Substitutions in a nanobody against a helix-turn-helix transcriptional regulator

The starting design is a 119-residue nanobody modelled against a helix-turn-helix transcriptional regulator from Pseudomonadota. Nothing here is assayed: all structures and effects on binding are computed predictions.

Target: MKKKSSTLFGRRLREARLRFGIPQDKLGVRIGLDEHTASARISRYETGENEPPFGTAVNLAEVLCLPAAYFYCEDDELAELVLAWPHLSPAVRKKIKALIPTGLVDQ

Starting design: QVQLQESGGGLVQAGGSLRLSCAASGITLSKFSGAWYRQTPGKQRERIAIITSKDLTGYVDSVKGRFTISRDDAKNTMYLQMNSLIPEDTAVYYCNLYQRRGSSSTSFWGRGTQVTVSS

Folding the sequences together gives this model.
């Protein structure tokens, strides 16, 4: 069993990769890592040993077909909504927005 | 107008095979990430297979080795080959196309096709 990540980014990346259904080496190759080190480098991102620069995070998000914001979203419920948002129709997005009370951010 | 039409569902005996098709019109399918989802009553729709515009594929463990996602660009059609079917595969299957462009995204869904696997 792999070690639990010490970082938010690492936990989100591992969850996203497993949801996508690909191994670490294939993900690493697709973002341009050398095939002989790809698995180890992705593993270090997932465990939190290395922090990827933002450009790498964007590449990972593009390959995994999700918004890069997911990697930085601390709240698990909000992260789930972030993943779903691109798949929602404009009509559904409007209904969701209409459920949000006005004035939540008052002076 | 973009339309996605699933076909190829139906009733099949356990151990059998089906090939689902998702024909796209109004867009070029190969420019999108394609996916198959399935849903049983009372449960959330689950993505089971994905193929990116650059042909990277992914599968959930429950279908890995049995199902294959593919694309025929000439026919503008995505497929799901389902082999070694079991009753637990009974669901409504939906095709999905997704494309992210900068700060916006586009997602399209088919109407779904029923797959029923009898024991």
């Amino acid at each position: 069993m792999k070690k639990k990540s010490s970082t938010l980014f690492g936990r989100r990346l591992r969850e996203a990769r497993l949801r996508f259904g690909i191994p670490q080496d294939k993900l690493g190759v697709r973002i341009g890592l050398d095939e002989h080190t790809a698995s180890a480098r992705i593993s270090r991102y997932e465990t939190g040993e290395n922090e990827p620069p933002f450009g790498t995070a964007v590449n990972l998000a593009e390959v995994l077909c999700l918004p890069a914001a997911y990697f930085y979203c601390e709240d698990d419920e909000l992260a789930e909504l972030v993943l779903a948002w691109p798949h929602l129709s404009p009509a559904v997005r409007k209904k969701i927005k209409a459920l949000i009370p006005t004035g939540l951010v008052d002076q | 107008q973009v339309q996605l039409q699933e076909s190829g569902g139906g009733l099949v005996q356990a151990g059998g095979s089906l090939r689902l098709s998702c024909a796209a019109s109004g867009i070029t399918l190969s420019k999108f990430s394609g996916a198959w989802y399935r849903q049983t009553p009372g449960k959330q729709r689950e993505r089971i297979a994905i193929i990116t515009s650059k042909d990277l594929t992914g599968y959930v463990d429950s279908v890995k080795g049995r199902f294959t996602i593919s694309r025929d660009d000439a026919k503008n059609t995505m497929y799901l080959q389902m082999n070694s079917l079991i009753p637990e595969d009974t669901a409504v299957y939906y095709c999905n196309l997704y494309q992210r462009r900068g700060s916006s995204s586009t997602s399209f869904w088919g109407r779904g096709t029923q797959v029923t696997v009898s024991s």

Residues are numbered sequentially along each chain, with no antibody numbering scheme. The binder sits on two patches. In CDR2, I50, T52 and L56 gather around target F20, with I50 also reaching target C65. Target R30 lies against binder L56 and hydrogen-bonds to the backbone of binder K54.

In CDR3, Y98 spans target C65, P86 and H87, while binder R100 meets target P67 and binder S105 meets target P86. Binder S107 and framework residue W109 both hydrogen-bond to target H87.

All substitutions are in the binder. Each trial is built on, and compared with, the working design, meaning the best so far.

Trial 1. Q: What is the predicted effect on binding of S33N with T106W?

A: Decline. Beforehand, S33 in CDR1 only grazes target C65, and T106 in CDR3 only grazes target P86. The variant cannot be placed reliably on the target. Both side chains grow, so crowding is possible, but this trial cannot separate their effects. The starting design stays.

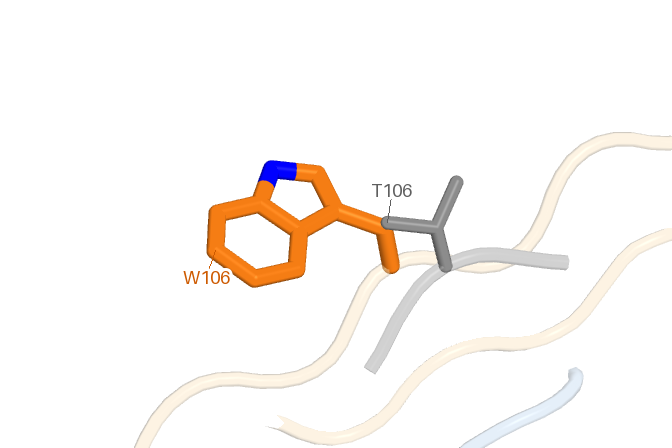
T106W is shown with the old side chain gray and the new one orange; target residues, blue in the close-ups, are too distant to be drawn here. Throughout, dashed lines are the polar contacts of just the one model drawn; the text goes by what most predictions agree on, which may be fewer bonds.

Trial 2. Q: Is the Y98S variant predicted to bind more tightly than the working design?

A: No, less tightly. The tyrosine ring covers target C65, P86 and H87, and with serine no dependable binding arrangement emerges. A small polar side chain probably leaves too much of this patch uncovered.

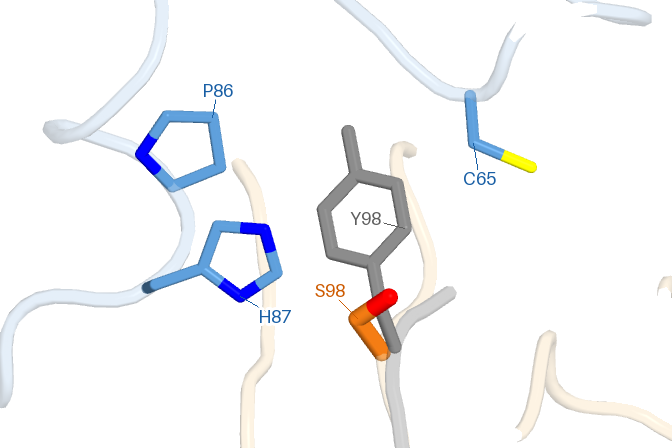
Y98S is laid onto the earlier design's pose beside target C65, P86 and H87.

Trial 3. Q: My budget covers only variants predicted to improve binding. Does the combination of S53P, T57E, Y98F and G102R qualify?

A: It qualifies; predicted binding goes up. F98 lacks the hydroxyl but keeps a ring against target C65 and H87, giving up target P86. Binder position 57 still only brushes target F20 and I22, and binder positions 53 and 102 make no lasting contact before or after. The contacts do not explain the gain, and no single substitution can claim it. All four enter the working design.

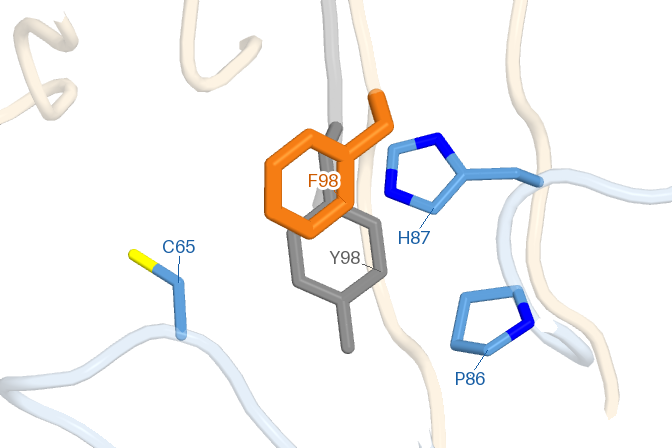
Y98F is shown with target C65, P86 and H87.

Trial 4. Q: Does L56Q reduce the binder's predicted affinity?

A: Yes, it reduces it sharply. This CDR2 leucine nestles against target F20, I22 and R30, whereas the glutamine variant finds no convincing fit. A polar amide is probably a poor partner for the greasy phenylalanine and isoleucine.

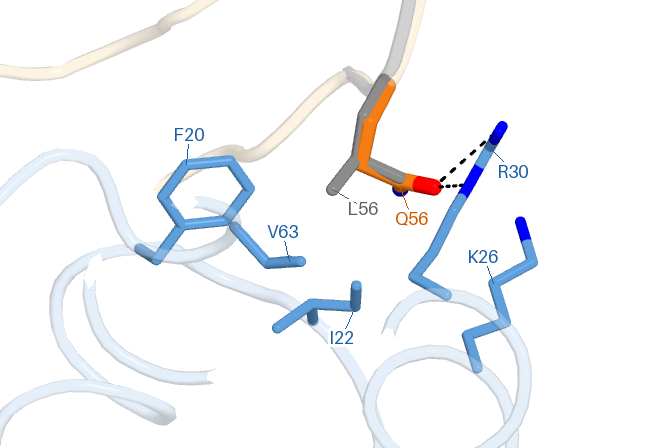
L56Q is shown with target F20, I22, K26, R30 and V63.

Trial 5. Q: What change in binding is predicted for R100N?

A: None. The arginine hydrogen-bonds to the backbone of target L66 and lies along target L66, P67 and P86. Asparagine keeps the bond but loses the packing, while binder I50 gains contact with target C65. The long, charged side chain appears dispensable, but with no clear gain, R100 stays.

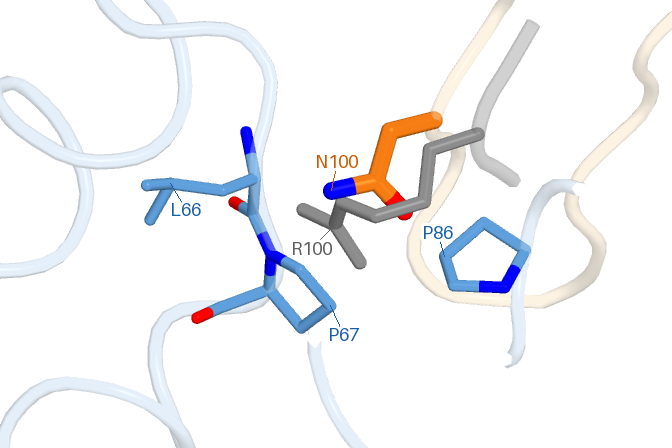
R100N is shown with target L66, P67 and P86.

Trial 6. Q: Are E57D and S105N together expected to make binding tighter?

A: No, weaker. Where E57 only skims target F20 and I22, D57 forms a salt bridge and a backbone hydrogen bond with target K26. Binder position 105 rests on target P86 either way. These contacts look favorable and leave the decline unexplained. Neither substitution is kept.

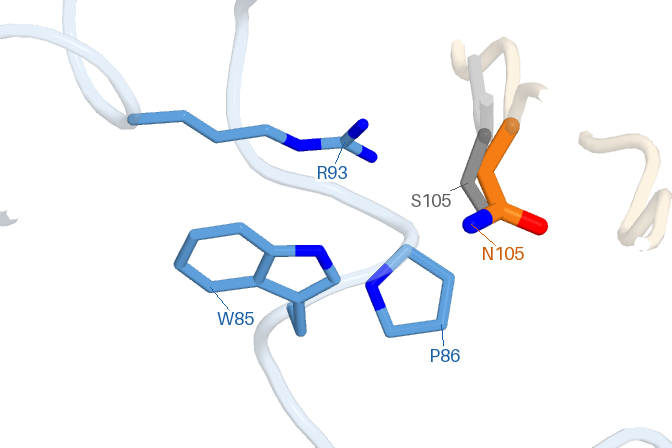
S105N is shown with target W85, P86 and R93.

Trial 7. Q: If only predicted improvements are worth making, does L56I qualify?

A: It doesn't; predicted binding goes down. Isoleucine keeps target F20 and R30 but trades target I22 for V63. It is as nonpolar as leucine but branches closer to the backbone, which suggests that shape matters here as well as greasiness.

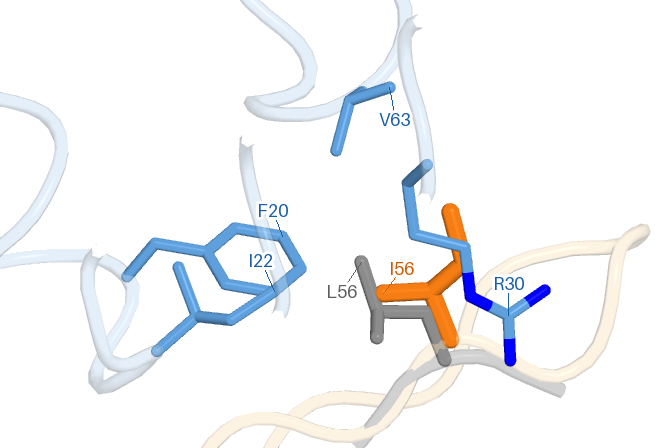
L56I is shown with target F20, I22, R30 and V63.

Trial 8. Q: Does F98E lower the computed affinity?

A: Yes, it lowers it. The ring that lies against target C65 and H87 is gone, and the variant has no trustworthy placement. As with serine, a polar replacement seems ill suited, and partly burying a negative charge may add to the cost.

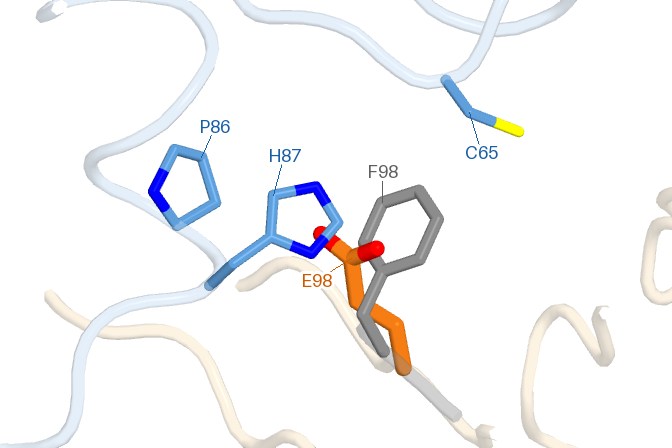
F98E is shown with target C65, P86 and H87.

Trial 9. Q: What is the modelled effect of F98I on binding?

A: None. Isoleucine keeps target H87 and exchanges target C65 for P86. Meanwhile binder I50 picks up target C65, and binder W109 settles against target H87. Position 98 apparently can manage with nonpolar bulk that is not aromatic. The working design retains F98.

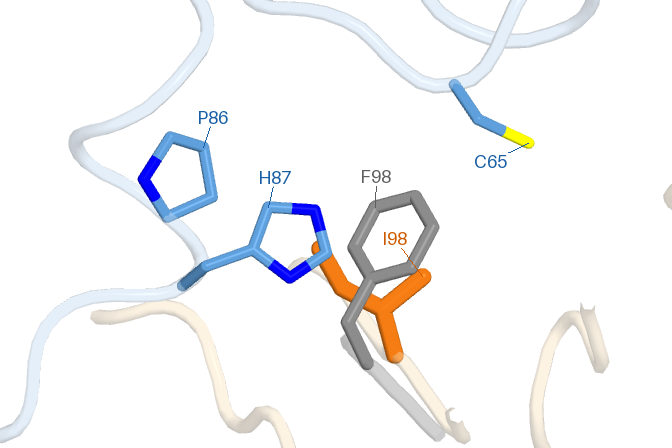
F98I is shown with target C65, P86 and H87.

Trial 10. Q: Is a variant with L56F, F98W, S105N and S107H predicted to bind more tightly?

A: No, far less tightly. In the working design, L56 sits on the patch around target F20, and the other three cover target C65, P86 and H87. All four side chains grow, and no credible complex results. Overfilling is plausible, though no one substitution can be blamed.

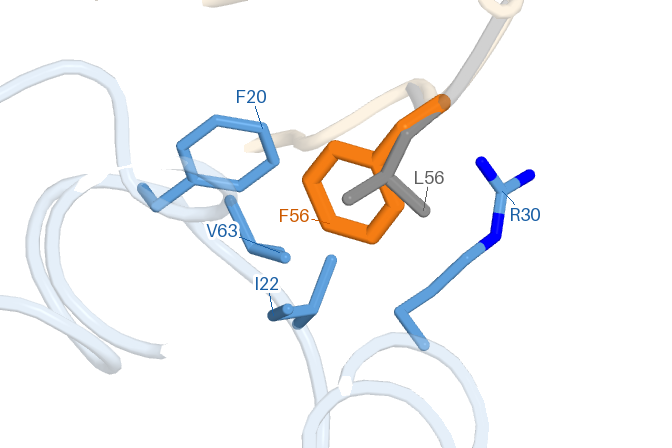
L56F is laid onto the earlier design's pose beside target F20, I22, R30 and V63.

Trial 11. Q: I can afford only variants expected to bind better. Does F98P qualify?

A: It doesn't; expected binding drops steeply. The phenylalanine's contacts with target C65 and H87 give way to an uncertain placement. Proline has little reach and restricts the backbone, so it may both uncover the patch and distort CDR3.

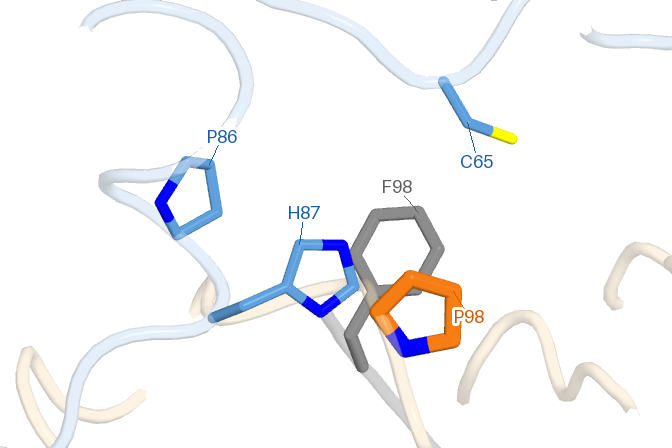
F98P is laid onto the earlier design's pose beside target C65, P86 and H87.

Trial 12. Q: Does S107L reduce the predicted affinity?

A: Yes, it reduces it. Serine sits snugly against target H87 and hydrogen-bonds to it, whereas leucine cannot make that bond and hardly reaches the histidine. Binder F98 also loses target C65, and binder R100 loses target P67. A new hydrogen bond from binder S105 to the backbone of target P86 apparently fails to compensate.

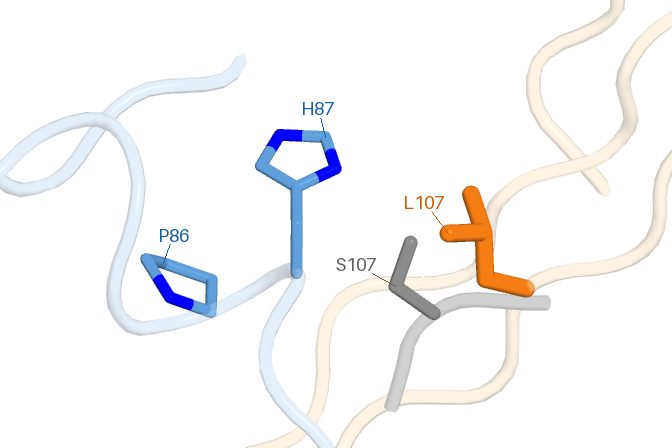
S107L is shown with target P86 and H87.

Trial 13. Q: What binding change is computed for R100S?

A: None. Serine retains target P86 but gives up target L66 and P67, including the backbone hydrogen bond, while binder L56 gains target K26. Even that bond therefore seems optional. The working design is unchanged.

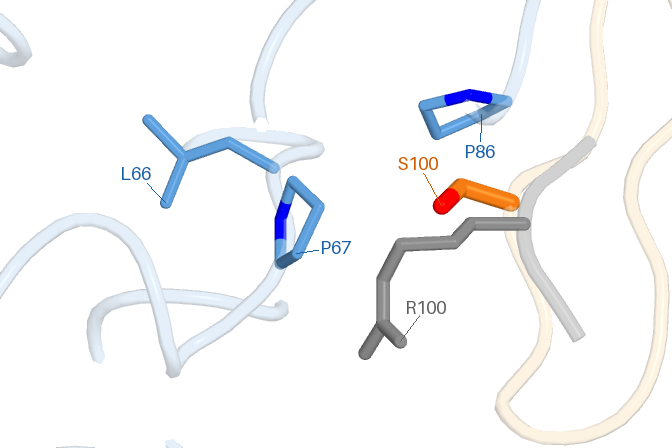
R100S is shown with target L66, P67 and P86.

Trial 14. Q: Do S33Y, L56G, G58R and S105A together tighten predicted binding?

A: No, they weaken it greatly. The variant has no reliable position on the target. Glycine removes the leucine side chain that meets target F20, I22 and R30. Large side chains arrive at binder positions 33 and 58, previously in only glancing contact, and alanine removes a hydroxyl beside target P86. Earlier trials make L56G a suspect, but it is not isolated here.

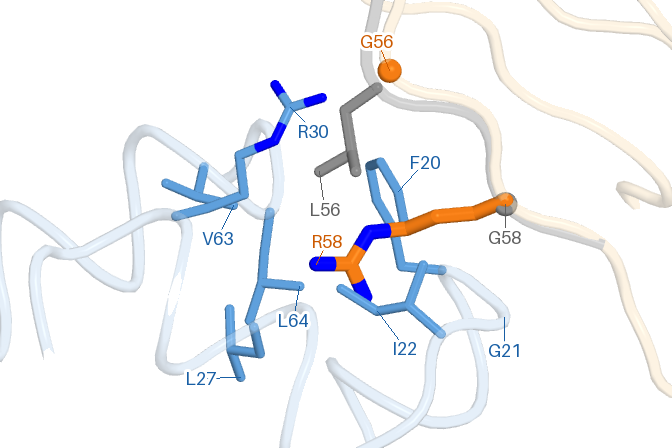
L56G and G58R are laid onto the earlier design's pose beside target F20, G21, I22, L27, R30, V63 and L64.

Trial 15. Q: With funds only for predicted improvements, does S33N alone qualify?

A: It qualifies; predicted binding goes up. Serine barely reaches target C65, while the longer asparagine rests against it, probably filling a small gap. This points to T106W as the liability in trial 1, although the surrounding sequence has since changed. N33 joins the working design.

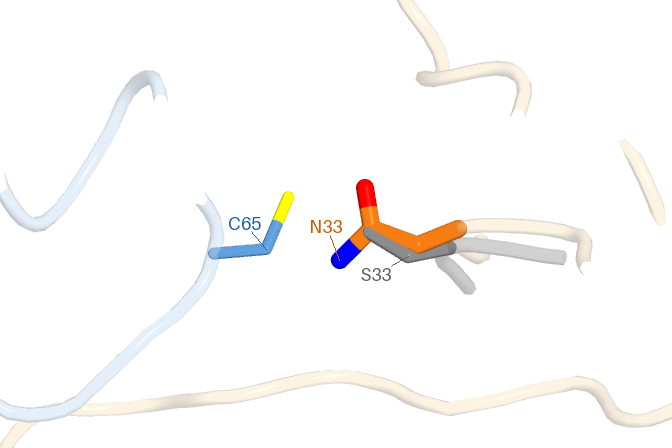
S33N is shown with target C65.

Trial 16. Q: Do Q99R and R100I together reduce the modelled affinity?

A: No, they raise it. I100 gives up target P67 and the backbone hydrogen bond to target L66, but stays against target L66 and P86 and adds target C65. A compact nonpolar side chain plausibly suits these neighbors. Binder position 99 has no steady contact in either form, yet could contribute indirectly, so the credit belongs to the pair. Both are carried forward.

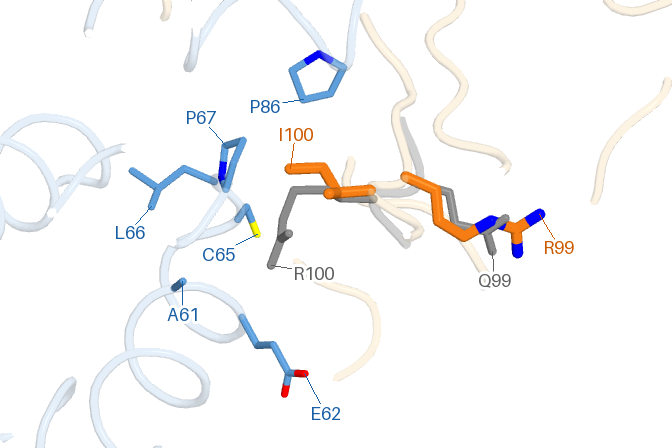
R100I and Q99R are shown with target A61, E62, C65, L66, P67 and P86.

Trial 17. Q: Briefly, what is the predicted consequence of G58S for binding?

A: Decline, and a large one. Glycine only brushes target F20, G21 and I22. Serine presses on target F20 and hydrogen-bonds to the backbones of target F20 and G21, and binder I100 gains target P67. However, binder T52 loses target F20, and binder Y59 loses its backbone-to-backbone hydrogen bond with target G21. Glycine may permit a close fit of CDR2 that even a small side chain disturbs, and G58 stays.

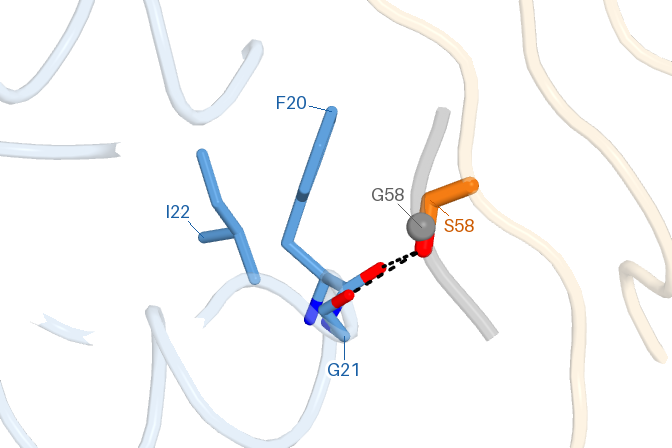
G58S is shown with target F20, G21 and I22.

The best design overall comes from trial 16 and carries S33N, S53P, T57E, Y98F, Q99R, R100I and G102R. It is predicted to bind far better than the start, with moderate confidence in the modelled interface.

Final design: QVQLQESGGGLVQAGGSLRLSCAASGITLSKFNGAWYRQTPGKQRERIAIITPKDLEGYVDSVKGRFTISRDDAKNTMYLQMNSLIPEDTAVYYCNLFRIRRSSSTSFWGRGTQVTVSS

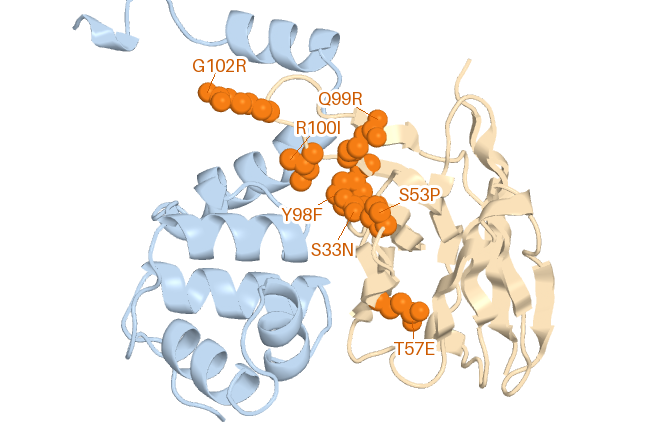
The final complex is shown with the target pale blue, the binder pale orange and the side chains that differ from the start as orange spheres.

What does this target want from a binder? Around target F20, I22 and R30, the predictions favor leucine at binder position 56, supported by I50 and T52. They also favor glycine at 58, beside the backbone bond from binder Y59 to target G21.

Around target C65, L66, P86 and H87, they favor asparagine at binder position 33, nonpolar bulk such as phenylalanine or isoleucine at 98, and a small hydrogen-bonding serine at 107. Position 100 is tolerant, and does best as isoleucine paired with R99.

The predictions argue against glutamine or isoleucine at 56, serine at 58, serine, glutamate or proline at 98, and leucine at 107. They also discourage enlarging several contact residues at once, or adding hydrogen bonds at the expense of the existing fit.